Tuning a nanobody against the CRISPR protein Csm2

The target is the CRISPR system Cms protein Csm2 from Clostridia: MPNVNIRALKNEILKEVKTAINPDKDKDGKVFSEVAKKTGHLLKESNVTVTQLRKVFTEVKRLSPEDENYKYKLKLLKAKMAYTSGRFPKLKDFQDIVDEALPIAEQNEKTLERFKDFFEAVVAYHKFFGGRE

The starting binder is a nanobody: QVQLVESGGGLVQAGGSLRLSCAASGRTFEILRMAWFRRAPGKEREFVAAIRWFLGNTYYTDSVKGRFTISRDHAKNTVSLQMNSLRPEDTAVYYCAAGAVPGPGAELFGSWGQGTRVTVSA

A model of the two together, with the target as the first chain:
Amino acid sequence: MPNVNIRALKNEILKEVKTAINPDKDKDGKVFSEVAKKTGHLLKESNVTVTQLRKVFTEVKRLSPEDENYKYKLKLLKAKMAYTSGRFPKLKDFQDIVDEALPIAEQNEKTLERFKDFFEAVVAYHKFFGGRE
Amino acid sequence: QVQLVESGGGLVQAGGSLRLSCAASGRTFEILRMAWFRRAPGKEREFVAAIRWFLGNTYYTDSVKGRFTISRDHAKNTVSLQMNSLRPEDTAVYYCAAGAVPGPGAELFGSWGQGTRVTVSA
């Protein structure tokens, strides 16, 4: 099988992920869907498992615009991503992608909800490409 | 294509309980949201409850908060709606829906079940 060029795929994702998280710049979700699909593909080809992704589910789930502390919880998520990548180096590219999205995710309710949607879509596409448990 | 099959509808006395279930099959990897909508006689279809498939966050219309609970079971690819303290105004055909595009509106749910009838007698 030809290898997917993971570096090139990551660079494509990083170029557009800020737009994907911003509903005002991507009203119909076309960029969001393409970037989430590419990210799921990258994670599958990087041999990331669903179990490894689940290690941050609780932190992402708890993000809510009604929580007066949600920006602080985004900083905790950033720390959790770094910790998890330290334990599972296969997650480094995902950490970099999430780090690029976080400044947009914290801006308002719409971007925060789109960030949560992004995480879910990435998990769904990871399974679509045959990602393991 | 995601196929959705509802079950659990029926006739129940006011104050009673009923549990609806919806099984998803087909391209289930595309599901981001599962939801229940309902249509009462002579009325437009209305949103009842939704759940984020992977994260598990739940959303409810005001008239059902505290009475209805949506849940999902990843192993069975099902979503359920536990309906407690039922009222005659809850009488409707209940529809299961699945969405692959993020957002809260009914137009973003691309797959729908055939519906299951719930009748709440006074």
């Amino acid at each position: 099988m030809p290898n997917v060029n993971i570096r090139a795929l990551k660079n494509e994702i990083l170029k557009e992920v800020k737009t994907a998280i911003n509903p005002d710049k991507d009203k119909d979700g076309k960029v969001f869907s393409e970037v989430a699909k590419k990210t799921g593909h990258l994670l599958k080809e990087s041999n990331v498992t669903v179990t490894q992704l689940r290690k941050v589910f609780t932190e992402v789930k708890r993000l809510s615009p009604e929580d007066e502390n949600y920006k602080y919880k985004l900083k905790l998520l950033k720390a959790k991503m770094a910790y998890t990548s330290g334990r599972f180096p296969k997650l480094k590219d995902f950490q970099d992608i999430v780090d690029e999205a976080l400044p947009i995710a914290e801006q308002n309710e719409k971007t925060l909800e789109r960030f949560k949607d992004f995480f879910e879509a990435v998990v769904a596409y990871h399974k679509f490409f045959g990602g393991r448990e | 294509q995601v196929q959705l099959v509802e079950s659990g509808g029926g006739l129940v006395q006011a104050g009673g309980s009923l549990r609806l279930s919806c099984a998803a099959s087909g391209r289930t990897f595309e599901i981001l949201r599962m939801a229940w909508f309902r249509r009462a006689p002579g009325k437009e279809r209305e949103f009842v409850a939704a759940i984020r498939w992977f994260l598990g966050n739940t959303y409810y219309t005001d008239s059902v908060k505290g009475r209805f609970t949506i849940s999902r079971d990843h192993a069975k690819n099902t979503v359920s709606l536990q309906m407690n303290s039922l009222r005659p105004e809850d009488t409707a055909v209940y529809y299961c829906a699945a969405g692959a595009v993020p957002g809260p509106g009914a137009e973003l749910f691309g797959s729908w079940g055939q519906g299951t009838r719930v009748t709440v007698s006074a």

The site on Csm2 is mostly helical. It mixes hydrophobic residues (F32, F57, V60, V123, Y125, F128) with acidic ones (E113, D117, E120) and basic ones (K61, R114, K116, K127). The nanobody's three binding loops are CDR1, CDR2 and CDR3, and numbering runs sequentially along each chain, without an antibody scheme. All the complexes here are models, and the outcomes drawn from them are predictions, not measurements.

(1) R27F in CDR1 with F54L in CDR2 is computed to be neutral. One substitution trades a charge for an aromatic ring, and the other trades a ring for a smaller hydrophobic group. Neither the start nor this mutant docks reliably, so there are no contacts to compare, and the start is kept.

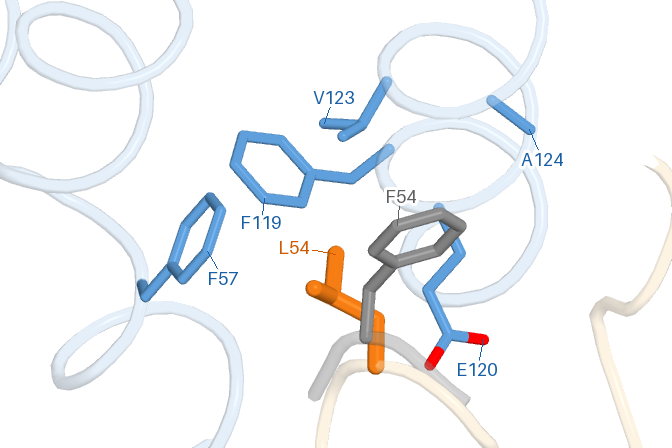
F54L near target F57, V123 and A124, with the old side chain gray, the new one orange and target residues blue. Here and below, any dashes link polar atoms that lie close in one sampled model; the discussion ignores those that don't recur across predictions.

(2) Pairing F29M in CDR1 with R52L in CDR2 is computed to be unfavorable. The binder gives up a ring and a positive charge, but without a dependable complex the cause stays open.

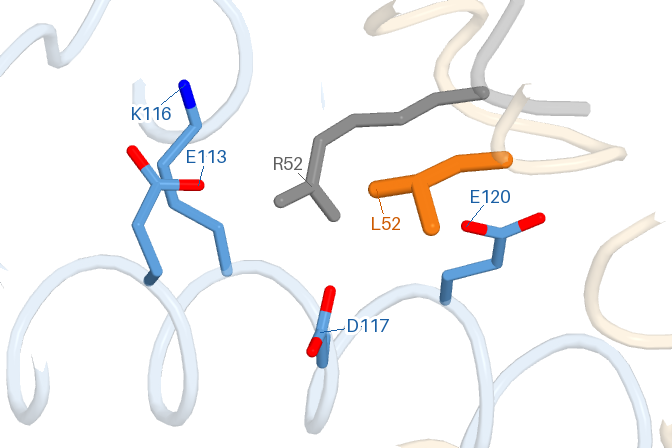
R52L beside target E113, K116, D117 and E120.

(3) F29M returns with N57Y in CDR2, and the computed effect is unfavorable. A bulky ring replaces a small amide at 57, though the placement is again too uncertain to explain the result.

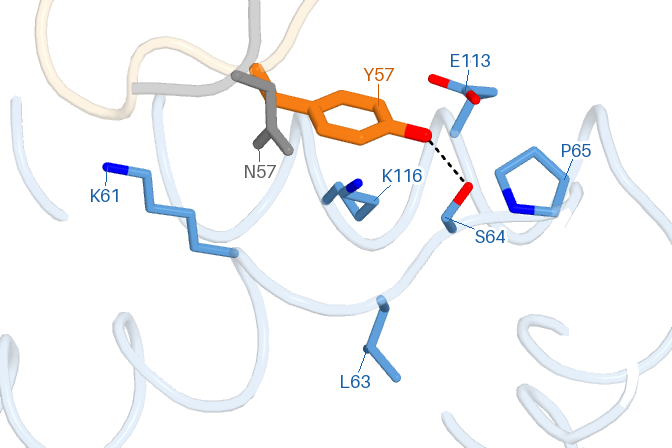
N57Y near target K61, E113 and K116.

(4) L32I in CDR1 and A106W in CDR3 are computed to be strongly favorable. The nanobody now takes up a defined position, with I32 against target E120. W106 makes no consistent contact yet, so the pair may work partly by shaping the loops, and their shares cannot be separated. This mutant becomes the best design so far.

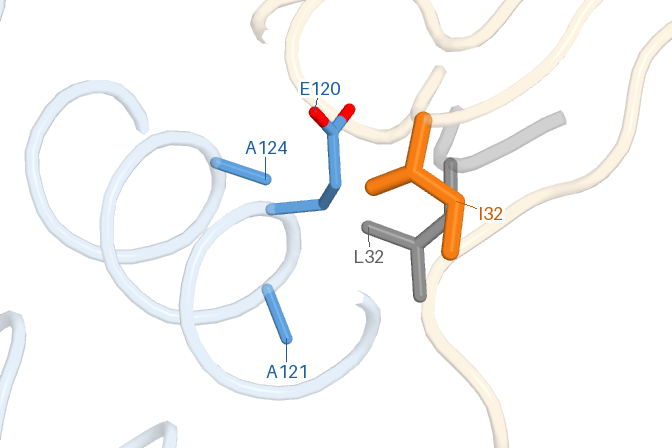
L32I beside target E120, A121 and A124.

(5) For E30L in CDR1 with G105N in CDR3, the prediction is favorable. Binder E30 had no lasting partner, whereas L30 rests on target F128, a natural match of aliphatic chain and aromatic ring. Position 105 only shifts from grazing target D28 to grazing S33. Elsewhere, binder W106 reaches target F32, while binder P102 loses a backbone hydrogen bond to S33. Both substitutions are carried forward.

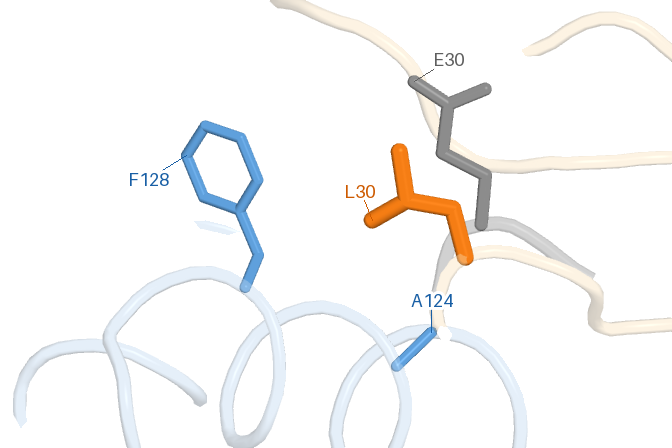
E30L next to target A124 and F128.

(6) F54W and L55Y, neighbors in CDR2, are computed to be strongly unfavorable. In the best design so far, F54 lies against target F57, V123 and A124, L55 meets target F57 and V60, and both backbones hydrogen-bond to target E120. The mutant has no reliable placement, perhaps because two larger side chains overfill this patch.

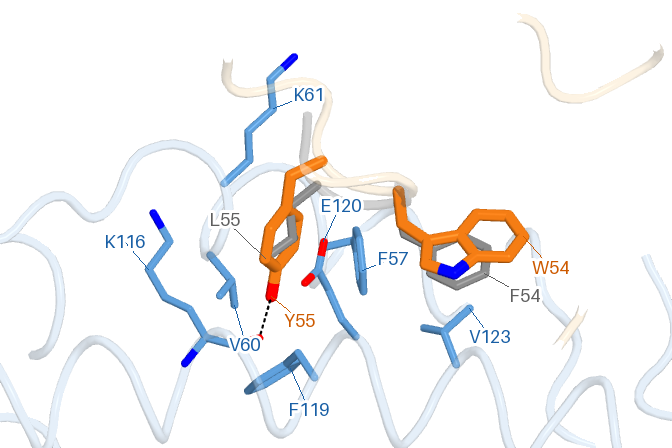
F54W and L55Y among target F57, V60, E120 and V123.

(7) N105D with W106E in CDR3 comes out as strongly unfavorable in the calculation. The tryptophan had covered target F32 and D117, and the mutant no longer docks convincingly. Losing that ring while adding two negative charges near an aspartate is a plausible cause.

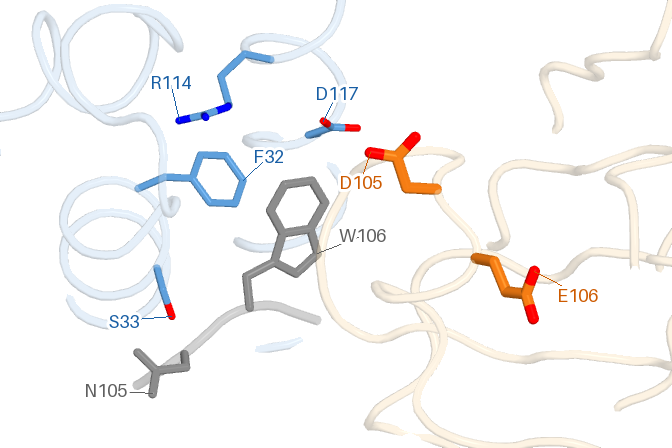
N105D and W106E, laid onto the earlier design's pose, with target F32, S33, R114 and D117.

(8) F54Y and N57Q in CDR2 are computed to make little difference. Y54 keeps the same partners as phenylalanine, suggesting that there is room for a hydroxyl. Q57 loses the hydrogen bond to the backbone of target K61, but keeps the one to target K116 and leans against that lysine. Neither substitution is adopted.

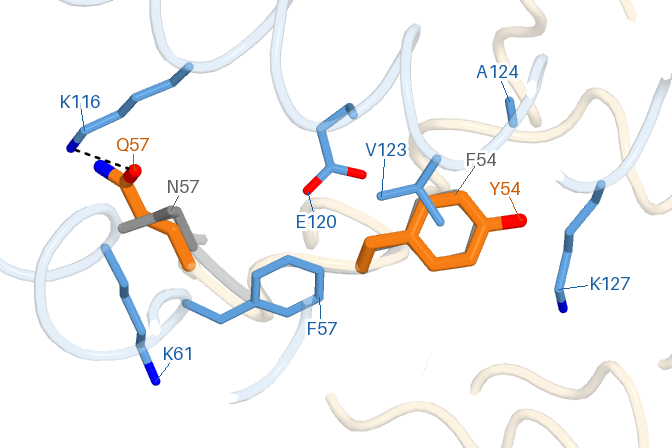
F54Y and N57Q with target F57, K61, K116 and V123.

(9) The computed result for R52K with N57T in CDR2 is unfavorable. Binder R52 forms salt bridges with target E113 and D117 and hydrogen-bonds to the E113 backbone. Lysine keeps the bridges but loses that bond, and binder F54 slips off target F57. Since T57 preserves asparagine's hydrogen bonds, the likelier cost is losing arginine's broad guanidinium group.

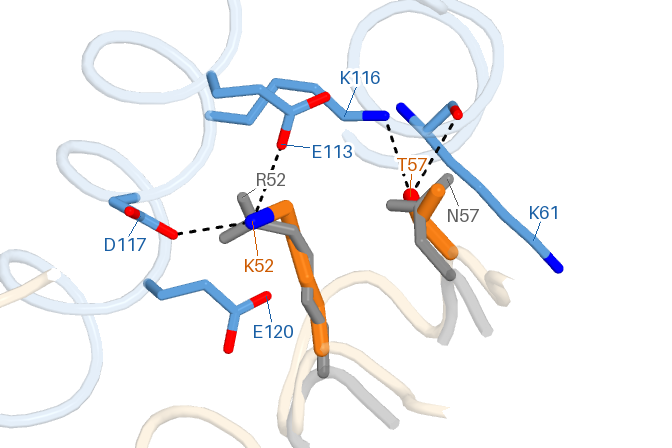
R52K and N57T with target K61, E113, K116 and D117.

(10) R52Y plus W53K in CDR2 is computed to be strongly unfavorable, leaving no trustworthy complex. Tyrosine cannot replace arginine's salt bridges. Binder W53 had touched target E120 through a backbone hydrogen bond alone, so any role for its ring may lie in supporting the loop.

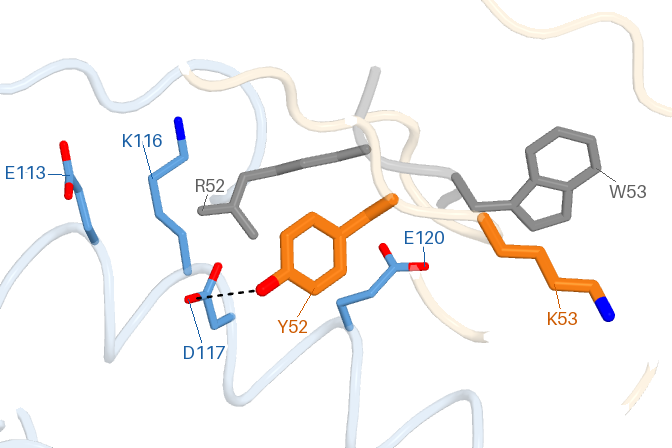
R52Y and W53K near target E113, D117 and E120.

(11) With R52F and F54K in CDR2, the prediction is strongly unfavorable, and the docking becomes uncertain. The chemistry looks reversed: a neutral ring takes the position facing target E113 and D117, while a charge takes the one facing hydrophobic target F57 and V123.

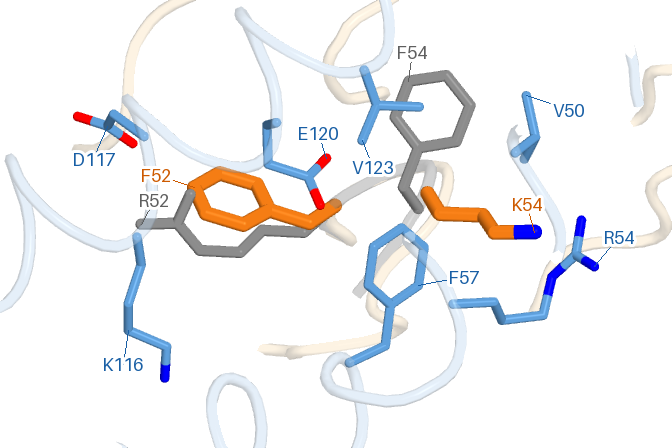
R52F and F54K, laid onto the earlier design's pose, with target F57, D117, E120 and V123.

(12) P104R and W106A in CDR3 are computed to be highly unfavorable. The backbone of P104 had hydrogen-bonded to target S33, and alanine is too short to span target F32 and D117 as tryptophan did. The mutant finds no dependable position, possibly also because removing proline loosens the loop.

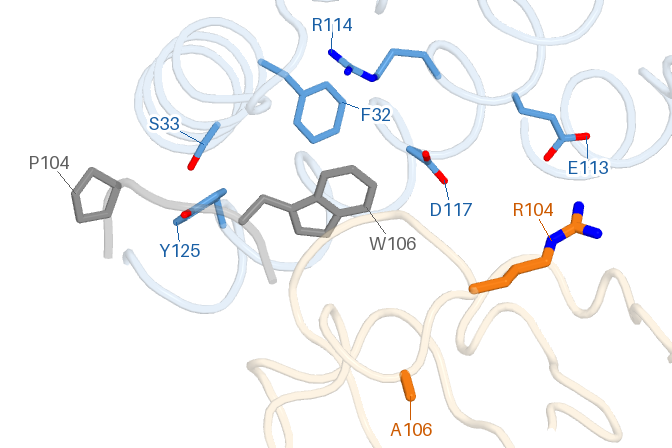
P104R and W106A, laid onto the earlier design's pose, with target F32, S33 and D117.

(13) I32L in CDR1 and N105G in CDR3 restore two starting residues, a change computed to be unfavorable. L32 still meets target E120 and adds A121, while G105 loses a faint touch on target S33. Farther away, binder L30 leaves target F128, binder F54 leaves target F57, and binder W53 loses its backbone bond to E120. Isoleucine's branching may help seat the neighboring residues, although a more flexible glycine could also contribute.

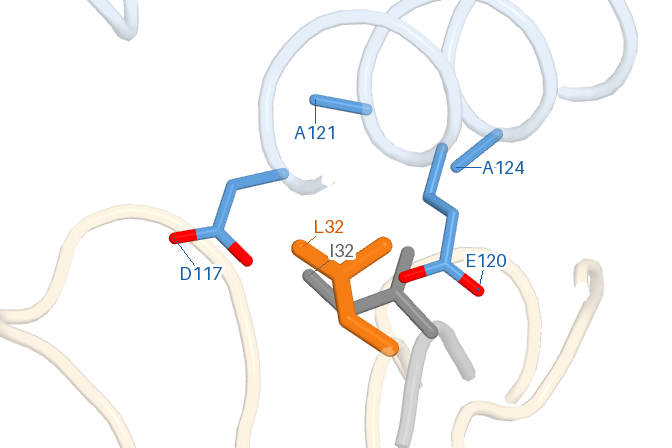
I32L beside target D117, E120, A121 and A124.

(14) N57P in CDR2 with N105L in CDR3 is computed to be strongly unfavorable. Proline has no hydrogen-bond donor, and the links from position 57 to target K61 and K116 disappear. L105 merely brushes target D28, and binder W106 loses target F32.

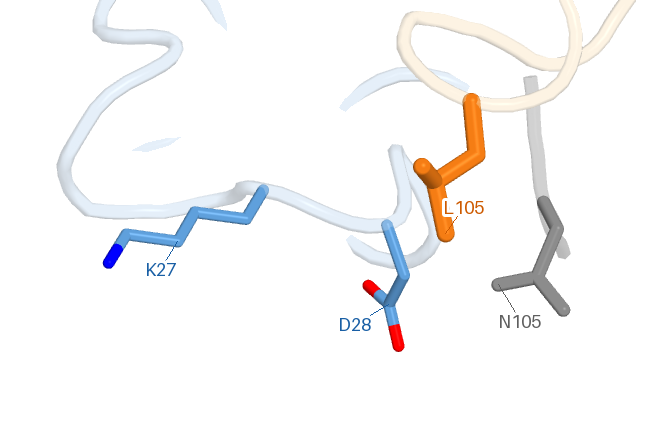
N105L near target K27 and D28, with the old binder laid onto the new pose.

(15) N57D in CDR2 with L108K in CDR3 is computed to be favorable. Aspartate exchanges asparagine's hydrogen bonds for a salt bridge with target K116. That lysine also lies close to binder R52, so a negative charge may ease their repulsion. Binder Y59 gains contact with target E113, and binder P102 with target Y125. Position 108 has no stable partner before or after, though an indirect effect is possible. This mutant is now the best design so far.

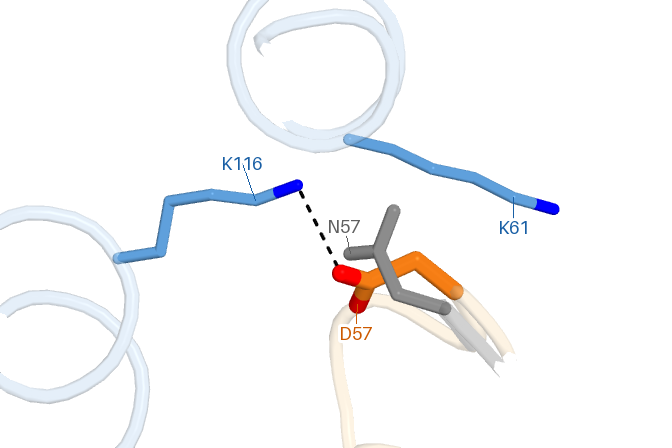
N57D beside target K61 and K116.

(16) For I32Y in CDR1 with P104K in CDR3, the computed outcome is unfavorable. Y32 still lies against target E120, and position 104 only skims the surface either way. However, binder L55 no longer nestles against E120, and binder W106 loses target G29, which suggests that the loops shift.

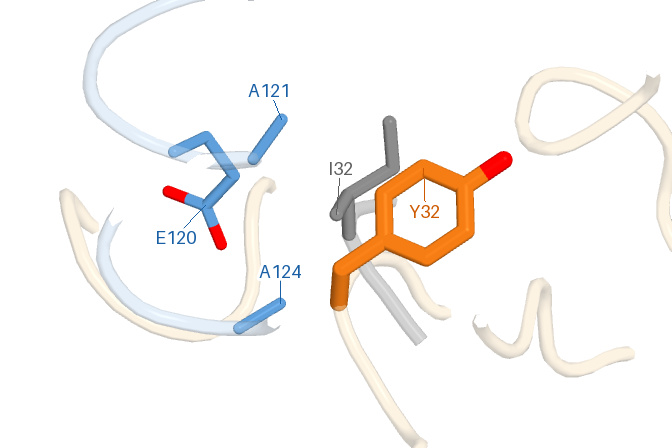
I32Y next to target E120, A121 and A124.

(17) Reverting CDR1 and CDR3 positions with I32L and W106A is computed to be strongly unfavorable. In the best design so far, W106 spans target G29, F32, R114 and D117, and alanine holds none of them. Binder V101 and P102 also leave target Y125, and binder G103 loses its backbone bond to target S33. L32 again adds target A121, which evidently does not compensate.

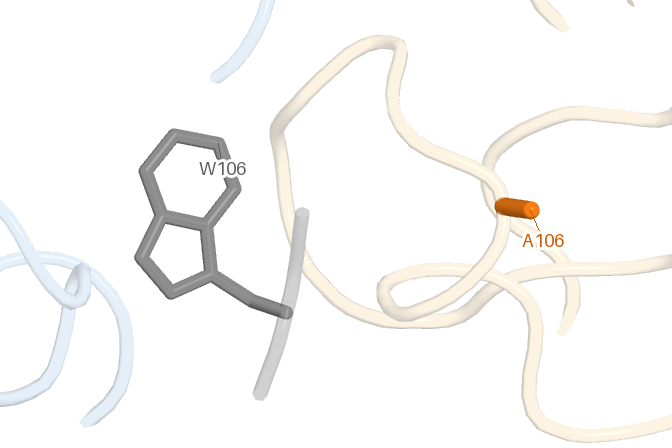
W106A, with the old binder laid onto the new pose and no target residue close enough to draw.

(18) P104R and W106A, now made on the design carrying D57 and K108, are computed to be strongly unfavorable. A106 and R104 make no lasting contact, and CDR3 again lets go of target Y125 and S33. New contacts with target K61, R114 and A121 do not offset this. Every mutant that removes W106 fares far worse, which points to it as an anchor, although it is never changed alone.

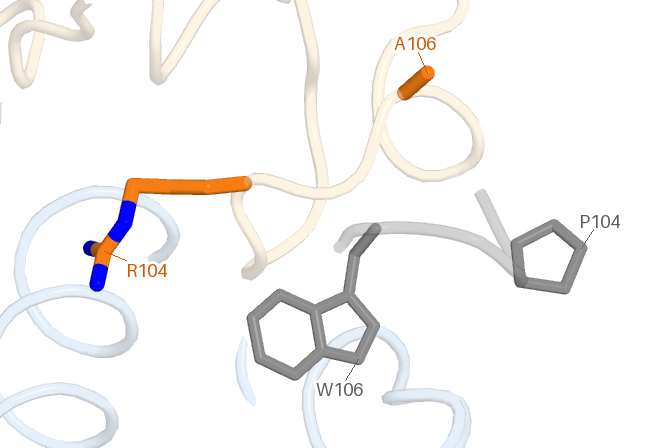
P104R and W106A, with the old binder laid onto the new pose and no target residue near enough to show.

The best design overall is mutant 15, which carries E30L, L32I, N57D, G105N, A106W and L108K. Its predicted binding is far better than the start's, and its interface is modeled with moderate confidence.

Its sequence is: QVQLVESGGGLVQAGGSLRLSCAASGRTFLIIRMAWFRRAPGKEREFVAAIRWFLGDTYYTDSVKGRFTISRDHAKNTVSLQMNSLRPEDTAVYYCAAGAVPGPNWEKFGSWGQGTRVTVSA

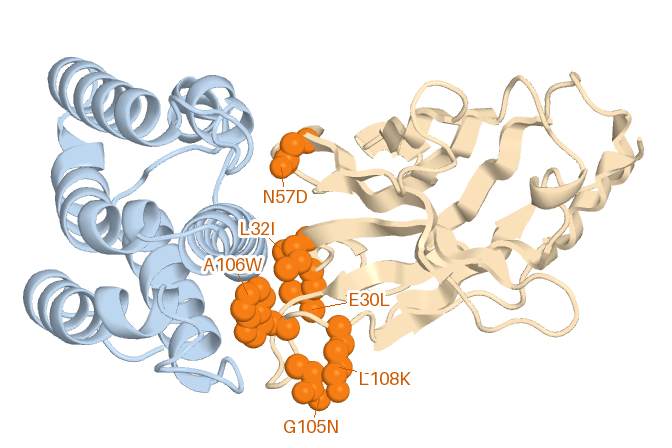
The whole final complex, with the target pale blue, the binder pale orange and side chains that differ from the start as orange spheres.

The predictions favor a binder whose CDR2 matches both the charged and the hydrophobic parts of this site. That means arginine at 52 for target E113 and D117, and aspartate at 57 for target K116. Phenylalanine or tyrosine at 54 and leucine at 55 cover the patch around target F57, while the backbone of binder residues 53 to 55 hydrogen-bonds to target E120.

In CDR3, they favor tryptophan at 106 against target F32 and D117, with binder V101 and P102 on target Y125. In CDR1, they favor leucine at 30 for target F128 and isoleucine at 32 beside target E120. Binder positions 105 and 108 add little direct contact.

The changes to avoid, all judged from paired substitutions, are replacing R52, shrinking or charging position 106, enlarging 54 and 55 together, charging 54, and putting proline at 57.